# Fitting a nanobody to a bacterial RelE/ParE toxin

A surface that mixes charged and oily side chains poses a problem of balance: a partner must cover the nonpolar groups without stranding the charges beside them. On this type II toxin-antitoxin RelE/ParE family toxin, the site was such a surface, running along a helix into neighboring loops.

Target sequence: MTGSMQIAFLETAQGELDGAIEYYNRERHSLGDEFLIEVLRALDRIAAFPEAWPQFSTRTRRCLLKRFPYGIIYQYSGNSILVIAVAHLHRKPDYWKRRHRV

Starting nanobody: QVQLQESGGGLVQAGGSLRLSCAASAATFSIDAMGWYRQAPGKERAAAAAAAADGDTGAADSVKGRFTISRDNAKNTVYLQMNSLKPEDTAVYYCAASVFLSLGKAYWGQGTQVTVSS

Predicted starting complex, target first:
Amino acid sequence: MTGSMQIAFLETAQGELDGAIEYYNRERHSLGDEFLIEVLRALDRIAAFPEAWPQFSTRTRRCLLKRFPYGIIYQYSGNSILVIAVAHLHRKPDYWKRRHRV
Amino acid sequence: QVQLQESGGGLVQAGGSLRLSCAASAATFSIDAMGWYRQAPGKERAAAAAAAADGDTGAADSVKGRFTISRDNAKNTVYLQMNSLKPEDTAVYYCAASVFLSLGKAYWGQGTQVTVSS
């Protein structure tokens, strides 16, 4: 049985994604597109093996991007993935934990 | 499109070891994550370990330190070395793989039985 995992972003996580893409495009032509591709690959890995990646807090897990200093922080429940943050690894820890009881 | 062939299951005494193999038949550049799920009797299928094409690996907390995943990208093959097996590791083990940029689509093998006797 093959099924699709449902993936959604918190509004602030979507903003972080959009902002990172814009930042990298300003750094170099099409670099933001490369960032987006890396995020999509991380989402594929999360959807395929949602419980294999390290726990980040009691209710979240983190999947790291290889080429960029970012992690995808997500919750997994049932057939659903909720992206809590697209977090820069060098920002202060826990700034995202104030989002919706995470 | 993607065919997964598991091997290496069987019956083993508690404390023993098994090595599972899974070979994928597909265009080699299309497969990203490969790994193992397991389904114990009466339980939901759960991820055990995964290896990405770029070398990242992960394992569920319940098997860390006992199970080691490795991958041969040239052969599109993933291996699960299972050591210090316990009766609670008894399950059908399923190979699974994702294709690049498929967002939520996974391919599954037919499964191989692992039975750990006390």

Structures and binding outcomes alike were computed, not measured. Residues are numbered sequentially along each chain, not by an antibody scheme. Each round altered the current lead, initially the starting nanobody.

## 1. A33L

Set against the current lead, A33L was indistinguishable in predicted binding. In the binder's CDR1, Ala33 had touched only the target's Phe49, whereas leucine also reached Arg45 and Trp53. However, the binder's Asp32 and Ala50 lost their packing on those same two residues, suggesting that contact was merely redistributed.

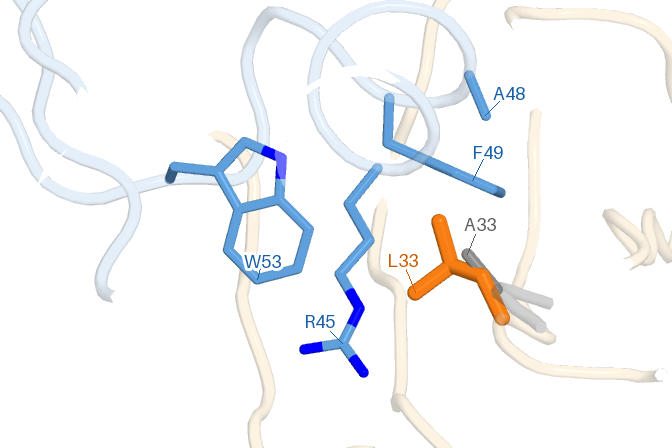
A33L beside target Arg45, Ala48, Phe49 and Trp53, with the old side chain gray, the new one orange and target residues blue. Only one of the repeated predictions is pictured each time, with dashes for its possible hydrogen bonds; only those that persist from model to model count as bonds in the text.

## 2. L101F

L101F made no appreciable difference to modelled complex formation. This CDR3 residue kept its backbone hydrogen bond to the target's Asp44, and the ring extended its packing from Leu40 to Ile37 and Arg41. Either hydrophobic side chain apparently suited this stretch of helix.

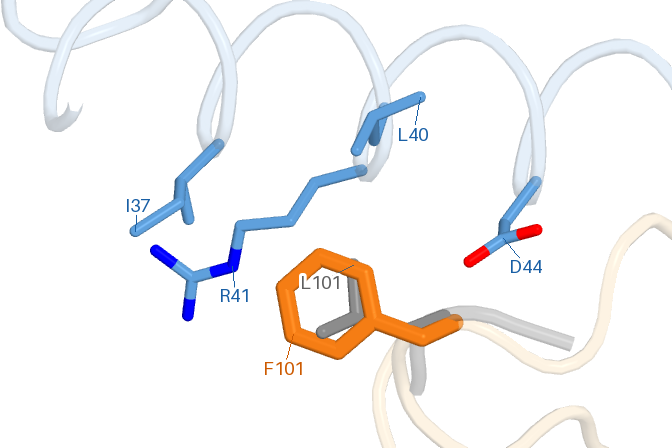
L101F with target Ile37, Leu40, Arg41 and Asp44.

## 3. S102R

Given S102R, computed binding stayed level. Ser102 in CDR3 had hydrogen-bonded through its backbone to the target's Asp44; arginine only grazed that residue and formed no salt bridge. New packing by the binder's Leu103 on target Ile7 and Asp44 may have compensated.

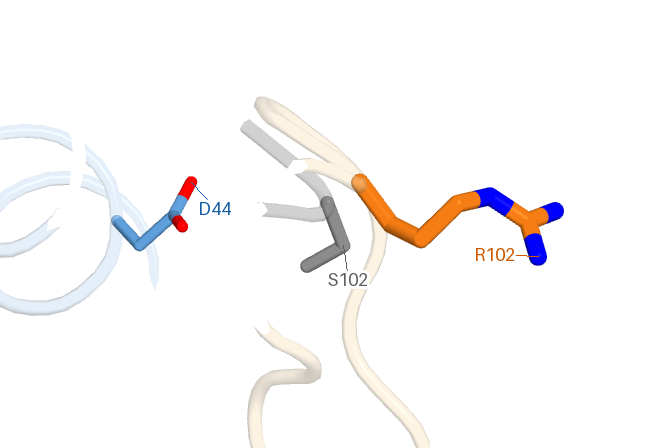
S102R with target Asp44.

## 4. A59Y

With A59Y in place, predicted binding was about that of the current lead. This CDR2 position met the target's Ala52 through a hydrogen bond between backbones, which tyrosine preserved without adding a contact of its own. The starting nanobody remained the lead.

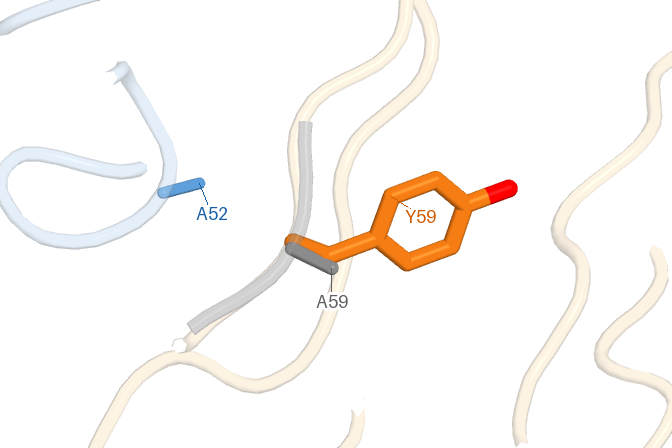
A59Y with target Ala52.

## 5. D54N+A59Q

Given D54N+A59Q, the variant was expected to surpass the current lead, and both CDR2 changes were carried forward. Binder residue 54 traded a salt bridge with the target's Arg45 for a hydrogen bond to the backbone of Leu64, still packing on Lys66. Gln59 kept the backbone bond to target Ala52. An amide can donate hydrogen bonds where a carboxylate cannot, but neither change was tested alone.

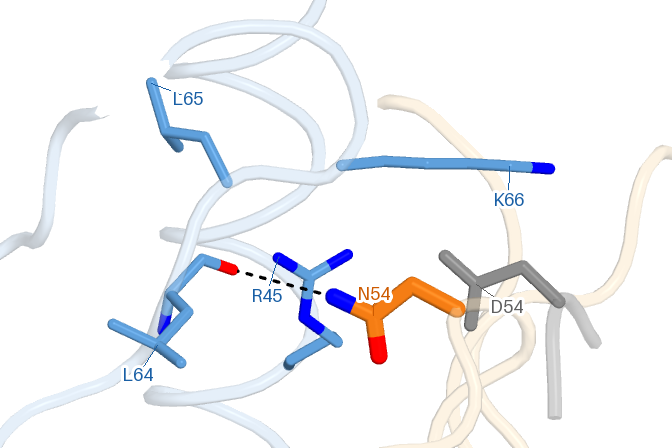
D54N with target Arg45, Leu64, Leu65 and Lys66.

## 6. A33V

The model estimated that A33V boosted binding, and it joined the lead. Valine added the target's Trp53 to the Arg45 and Phe49 contacts that alanine now made, while the binder's Asp32 switched its salt bridge from Arg45 to Arg41. Leucine had reached the same three residues without benefit, though in an earlier background, so valine's compact shape may have fitted better.

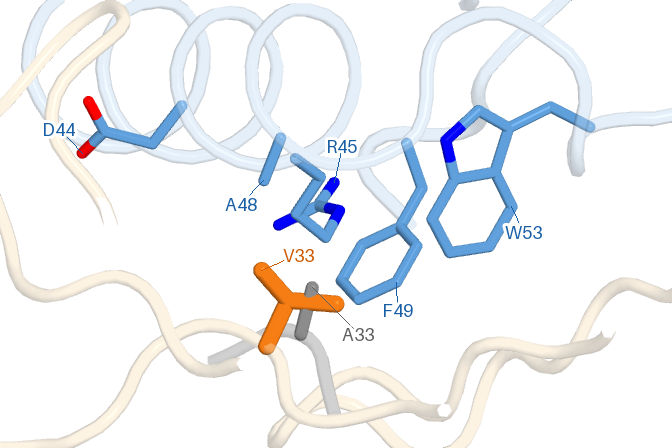
A33V with target Asp44, Arg45, Ala48, Phe49 and Trp53.

## 7. N54W

Compared with the current lead, N54W proved far inferior in predicted binding. Tryptophan retained asparagine's packing on the target's Lys66 and added Arg45, but the binder's Asp56 lost contact with Trp53 and Lys66. The bulky indole probably crowded a place that had accommodated two small polar residues.

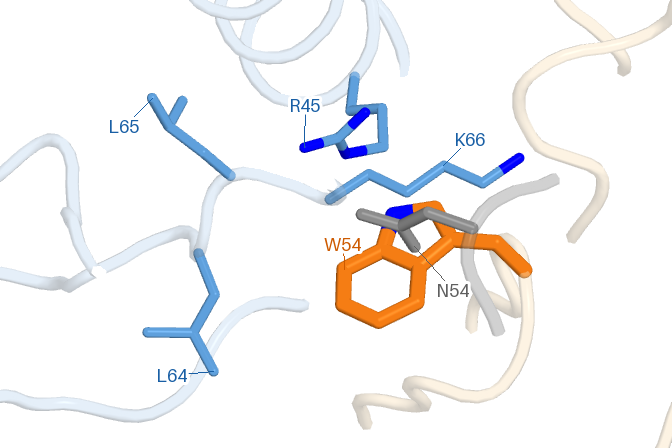
N54W with target Arg45, Leu64, Leu65 and Lys66.

## 8. D56G+F100R+A106R

For D56G+F100R+A106R, the modelled consequence was a loss of binding. Glycine in CDR2 gave up most of Asp56's contact with the target's Trp53 and Lys66. In CDR3, Arg100 surrendered packing on Ile37 and set a positive charge near Arg41, while Arg106 gained a hydrogen bond to the backbone of Ala48. The binder's Leu101 also left target Leu40. Lost packing may have outweighed the new bond, but no single change could be blamed.

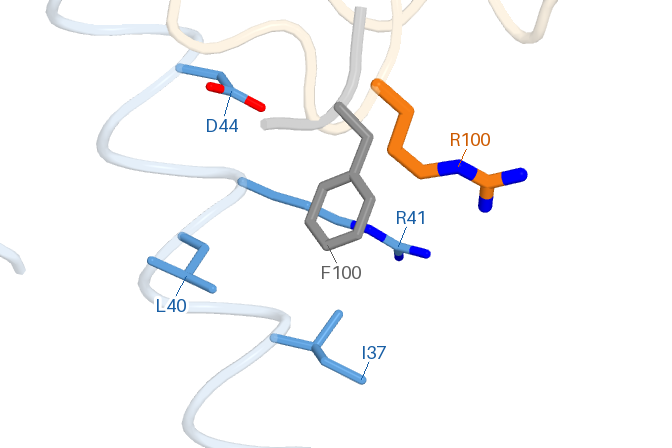
F100R with target Ile37, Leu40, Arg41 and Asp44.

## 9. F100D

Computed binding dropped sharply with F100D. The binder's Phe100 had rested on the target's Ile37 and Arg41; aspartate left Ile37 and formed a salt bridge with Arg41. The binder's Asp32, in turn, exchanged Arg41 for Arg45. A second carboxylate may have competed for the same arginine instead of adding attraction.

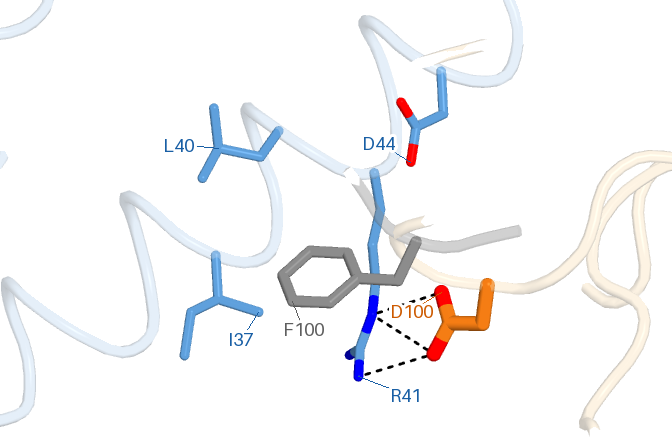
F100D with target Ile37, Leu40, Arg41 and Asp44.

## 10. D32E

With D32E in place, predicted binding was stronger, and the change was kept. Asp32 in CDR1 had paired with the target's Arg41 while lying close to the like-charged Asp44. Glutamate, one methylene longer, formed salt bridges with both Arg41 and Arg45 and packed against each. Its reach evidently spanned arginines one helical turn apart, between which aspartate had alternated.

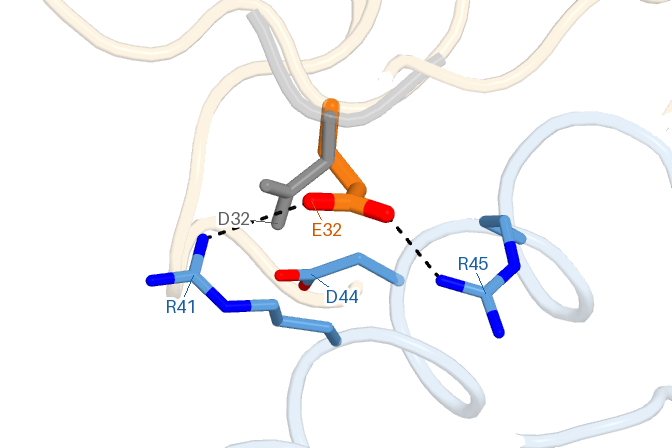
D32E with target Arg41, Asp44 and Arg45.

## 11. F100R

Given F100R alone, the variant was expected to roughly equal the current lead, which stayed in place. The binder's Arg100 again lost the target's Ile37 and packed on Arg41 despite their like charges. Losing Ile37 therefore seemed insufficient to explain the aspartate result; a short acid was apparently harder to accommodate than a long base.

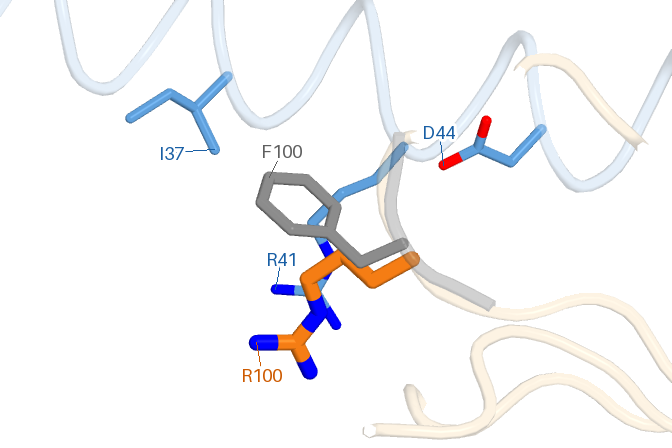
F100R with target Ile37, Arg41 and Asp44.

## 12. D56Q+S98Y+G104T

The model estimated that D56Q+S98Y+G104T greatly diminished binding. Gln56 in CDR2 left the target's Lys66 and hydrogen-bonded to the backbones of Arg62 and Leu64. In CDR3, Tyr98 packed on Ala48 and Phe49, whereas Thr104 lost glycine's faint contacts. The binder's Leu101 left target Leu40, and its Ser102 lost the bond to Asp44. Disturbance of CDR3 was a plausible cause, though no change was isolated.

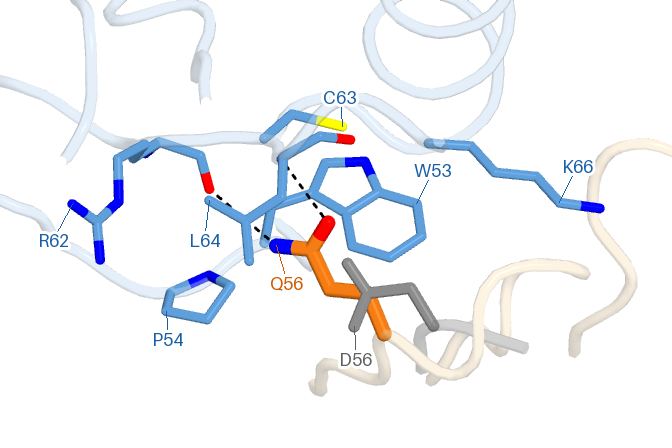
D56Q with target Trp53, Pro54, Arg62, Cys63, Leu64 and Lys66.

## 13. G35V

Against the current lead, G35V was far inferior in computed binding. Gly35 in CDR1 had scarcely brushed the target's Phe49. Valine packed on Phe49 and Ala52, but the nanobody shifted, breaking the hydrogen bonds from its Tyr37 and Gln59 to target Ala48 and Ala52. There seemed to be no room for a side chain.

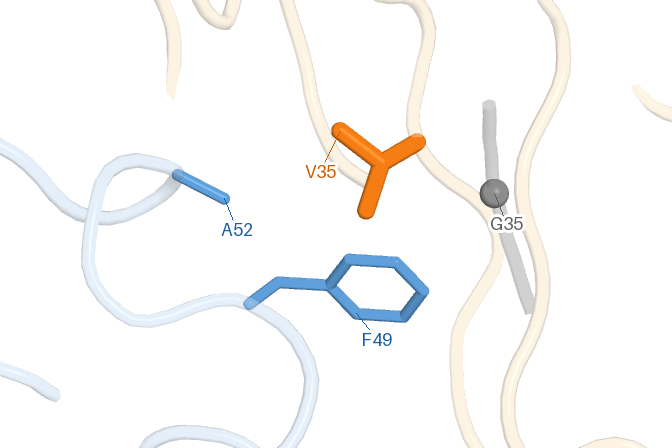
G35V with target Phe49 and Ala52.

## 14. G35R

G35R brought a large loss in modelled complex formation. Unlike glycine, arginine hydrogen-bonded to the backbone of the target's Ala48, but the binder's Glu32 lost Arg45 and its Val33 lost Phe49. Two chemically different replacements had now disrupted neighboring contacts, pointing to a steric limit.

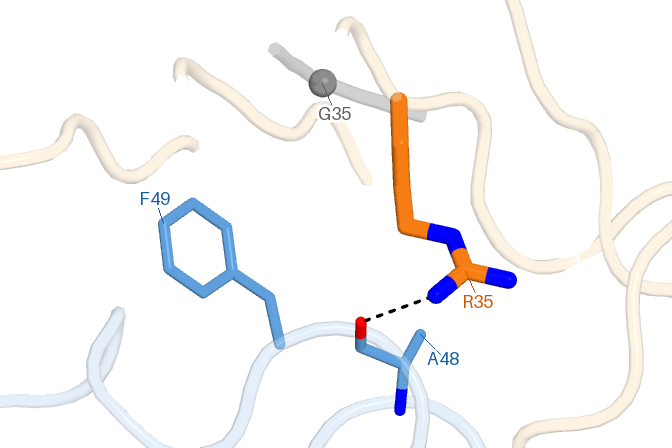
G35R with target Ala48 and Phe49.

## 15. F100R+L101F+A106K

Given F100R+L101F+A106K, predicted binding rose, and all three CDR3 changes entered the lead. Arg100 stayed on the target's Arg41, while Phe101 covered the Ile37 it had vacated and retained Leu40 and the bond to Asp44. Lys106 hydrogen-bonded to the backbone of Ala48, where alanine had made no stable contact. The first two changes had each been neutral alone, so the gain could reflect their cooperation, the lysine, or both.

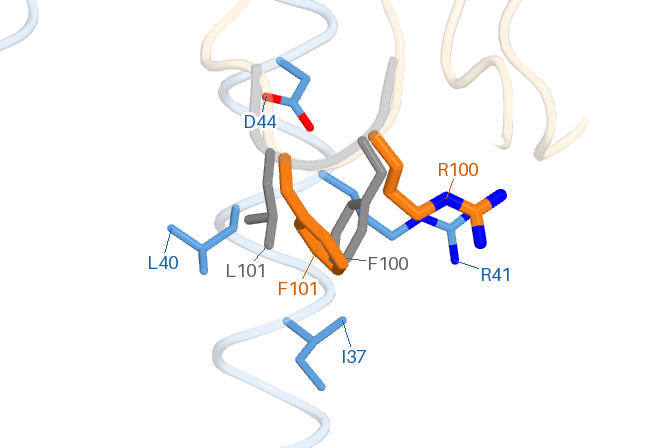
L101F and F100R with target Ile37, Leu40, Arg41 and Asp44.

## 16. Q59R

With Q59R in place, predicted binding was about the same, and the lead kept glutamine. Like every residue tried at this binder position, arginine simply maintained the backbone hydrogen bond to the target's Ala52.

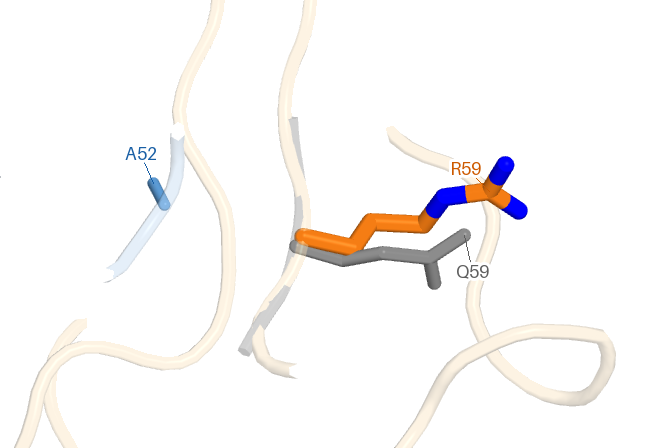
Q59R with target Ala52.

## The final design

The best design, from round 15, carried D32E+A33V+D54N+A59Q+F100R+L101F+A106K. It was predicted to bind far better than the starting nanobody, with a confidently modelled interface.

Final sequence: QVQLQESGGGLVQAGGSLRLSCAASAATFSIEVMGWYRQAPGKERAAAAAAAANGDTGQADSVKGRFTISRDNAKNTVYLQMNSLKPEDTAVYYCAASVRFSLGKKYWGQGTQVTVSS

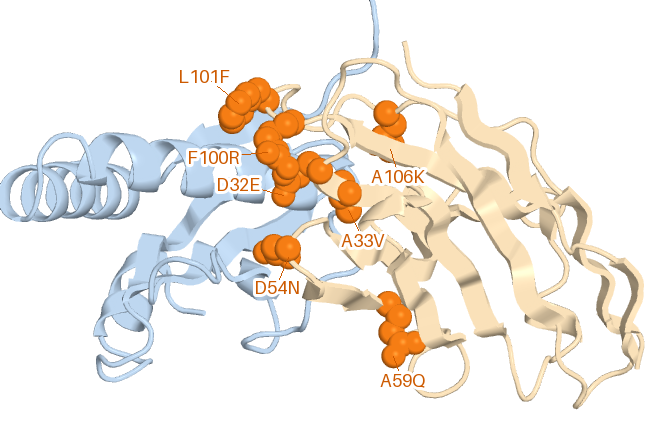
The final complex, with the target pale blue, the binder pale orange and side chains that differ from the start as orange spheres.

## What this target asks of a binder

The predictions favored a close, nonpolar fit around the target's Phe49 and Trp53, built from binder Val33, Ala50 and Ala96, with glycine leaving space at 35. On the helix, they favored glutamate at binder position 32, long enough to bridge target Arg41 and Arg45, and leucine or phenylalanine at 101 over Leu40.

Hydrogen bonds involving backbone completed the interface: binder residues 101 to 103 held the target's Asp44, Tyr37 and Lys106 held Ala48, and residue 59 held Ala52 whatever its side chain. Small polar residues at binder positions 54 and 56 lay against target Lys66. Asn54 and Lys106 were favored only within combinations.

The predictions disfavored bulk at binder positions 35 and 54, and aspartate at 100, where phenylalanine or arginine served. A new contact or salt bridge was worth little when it displaced existing ones.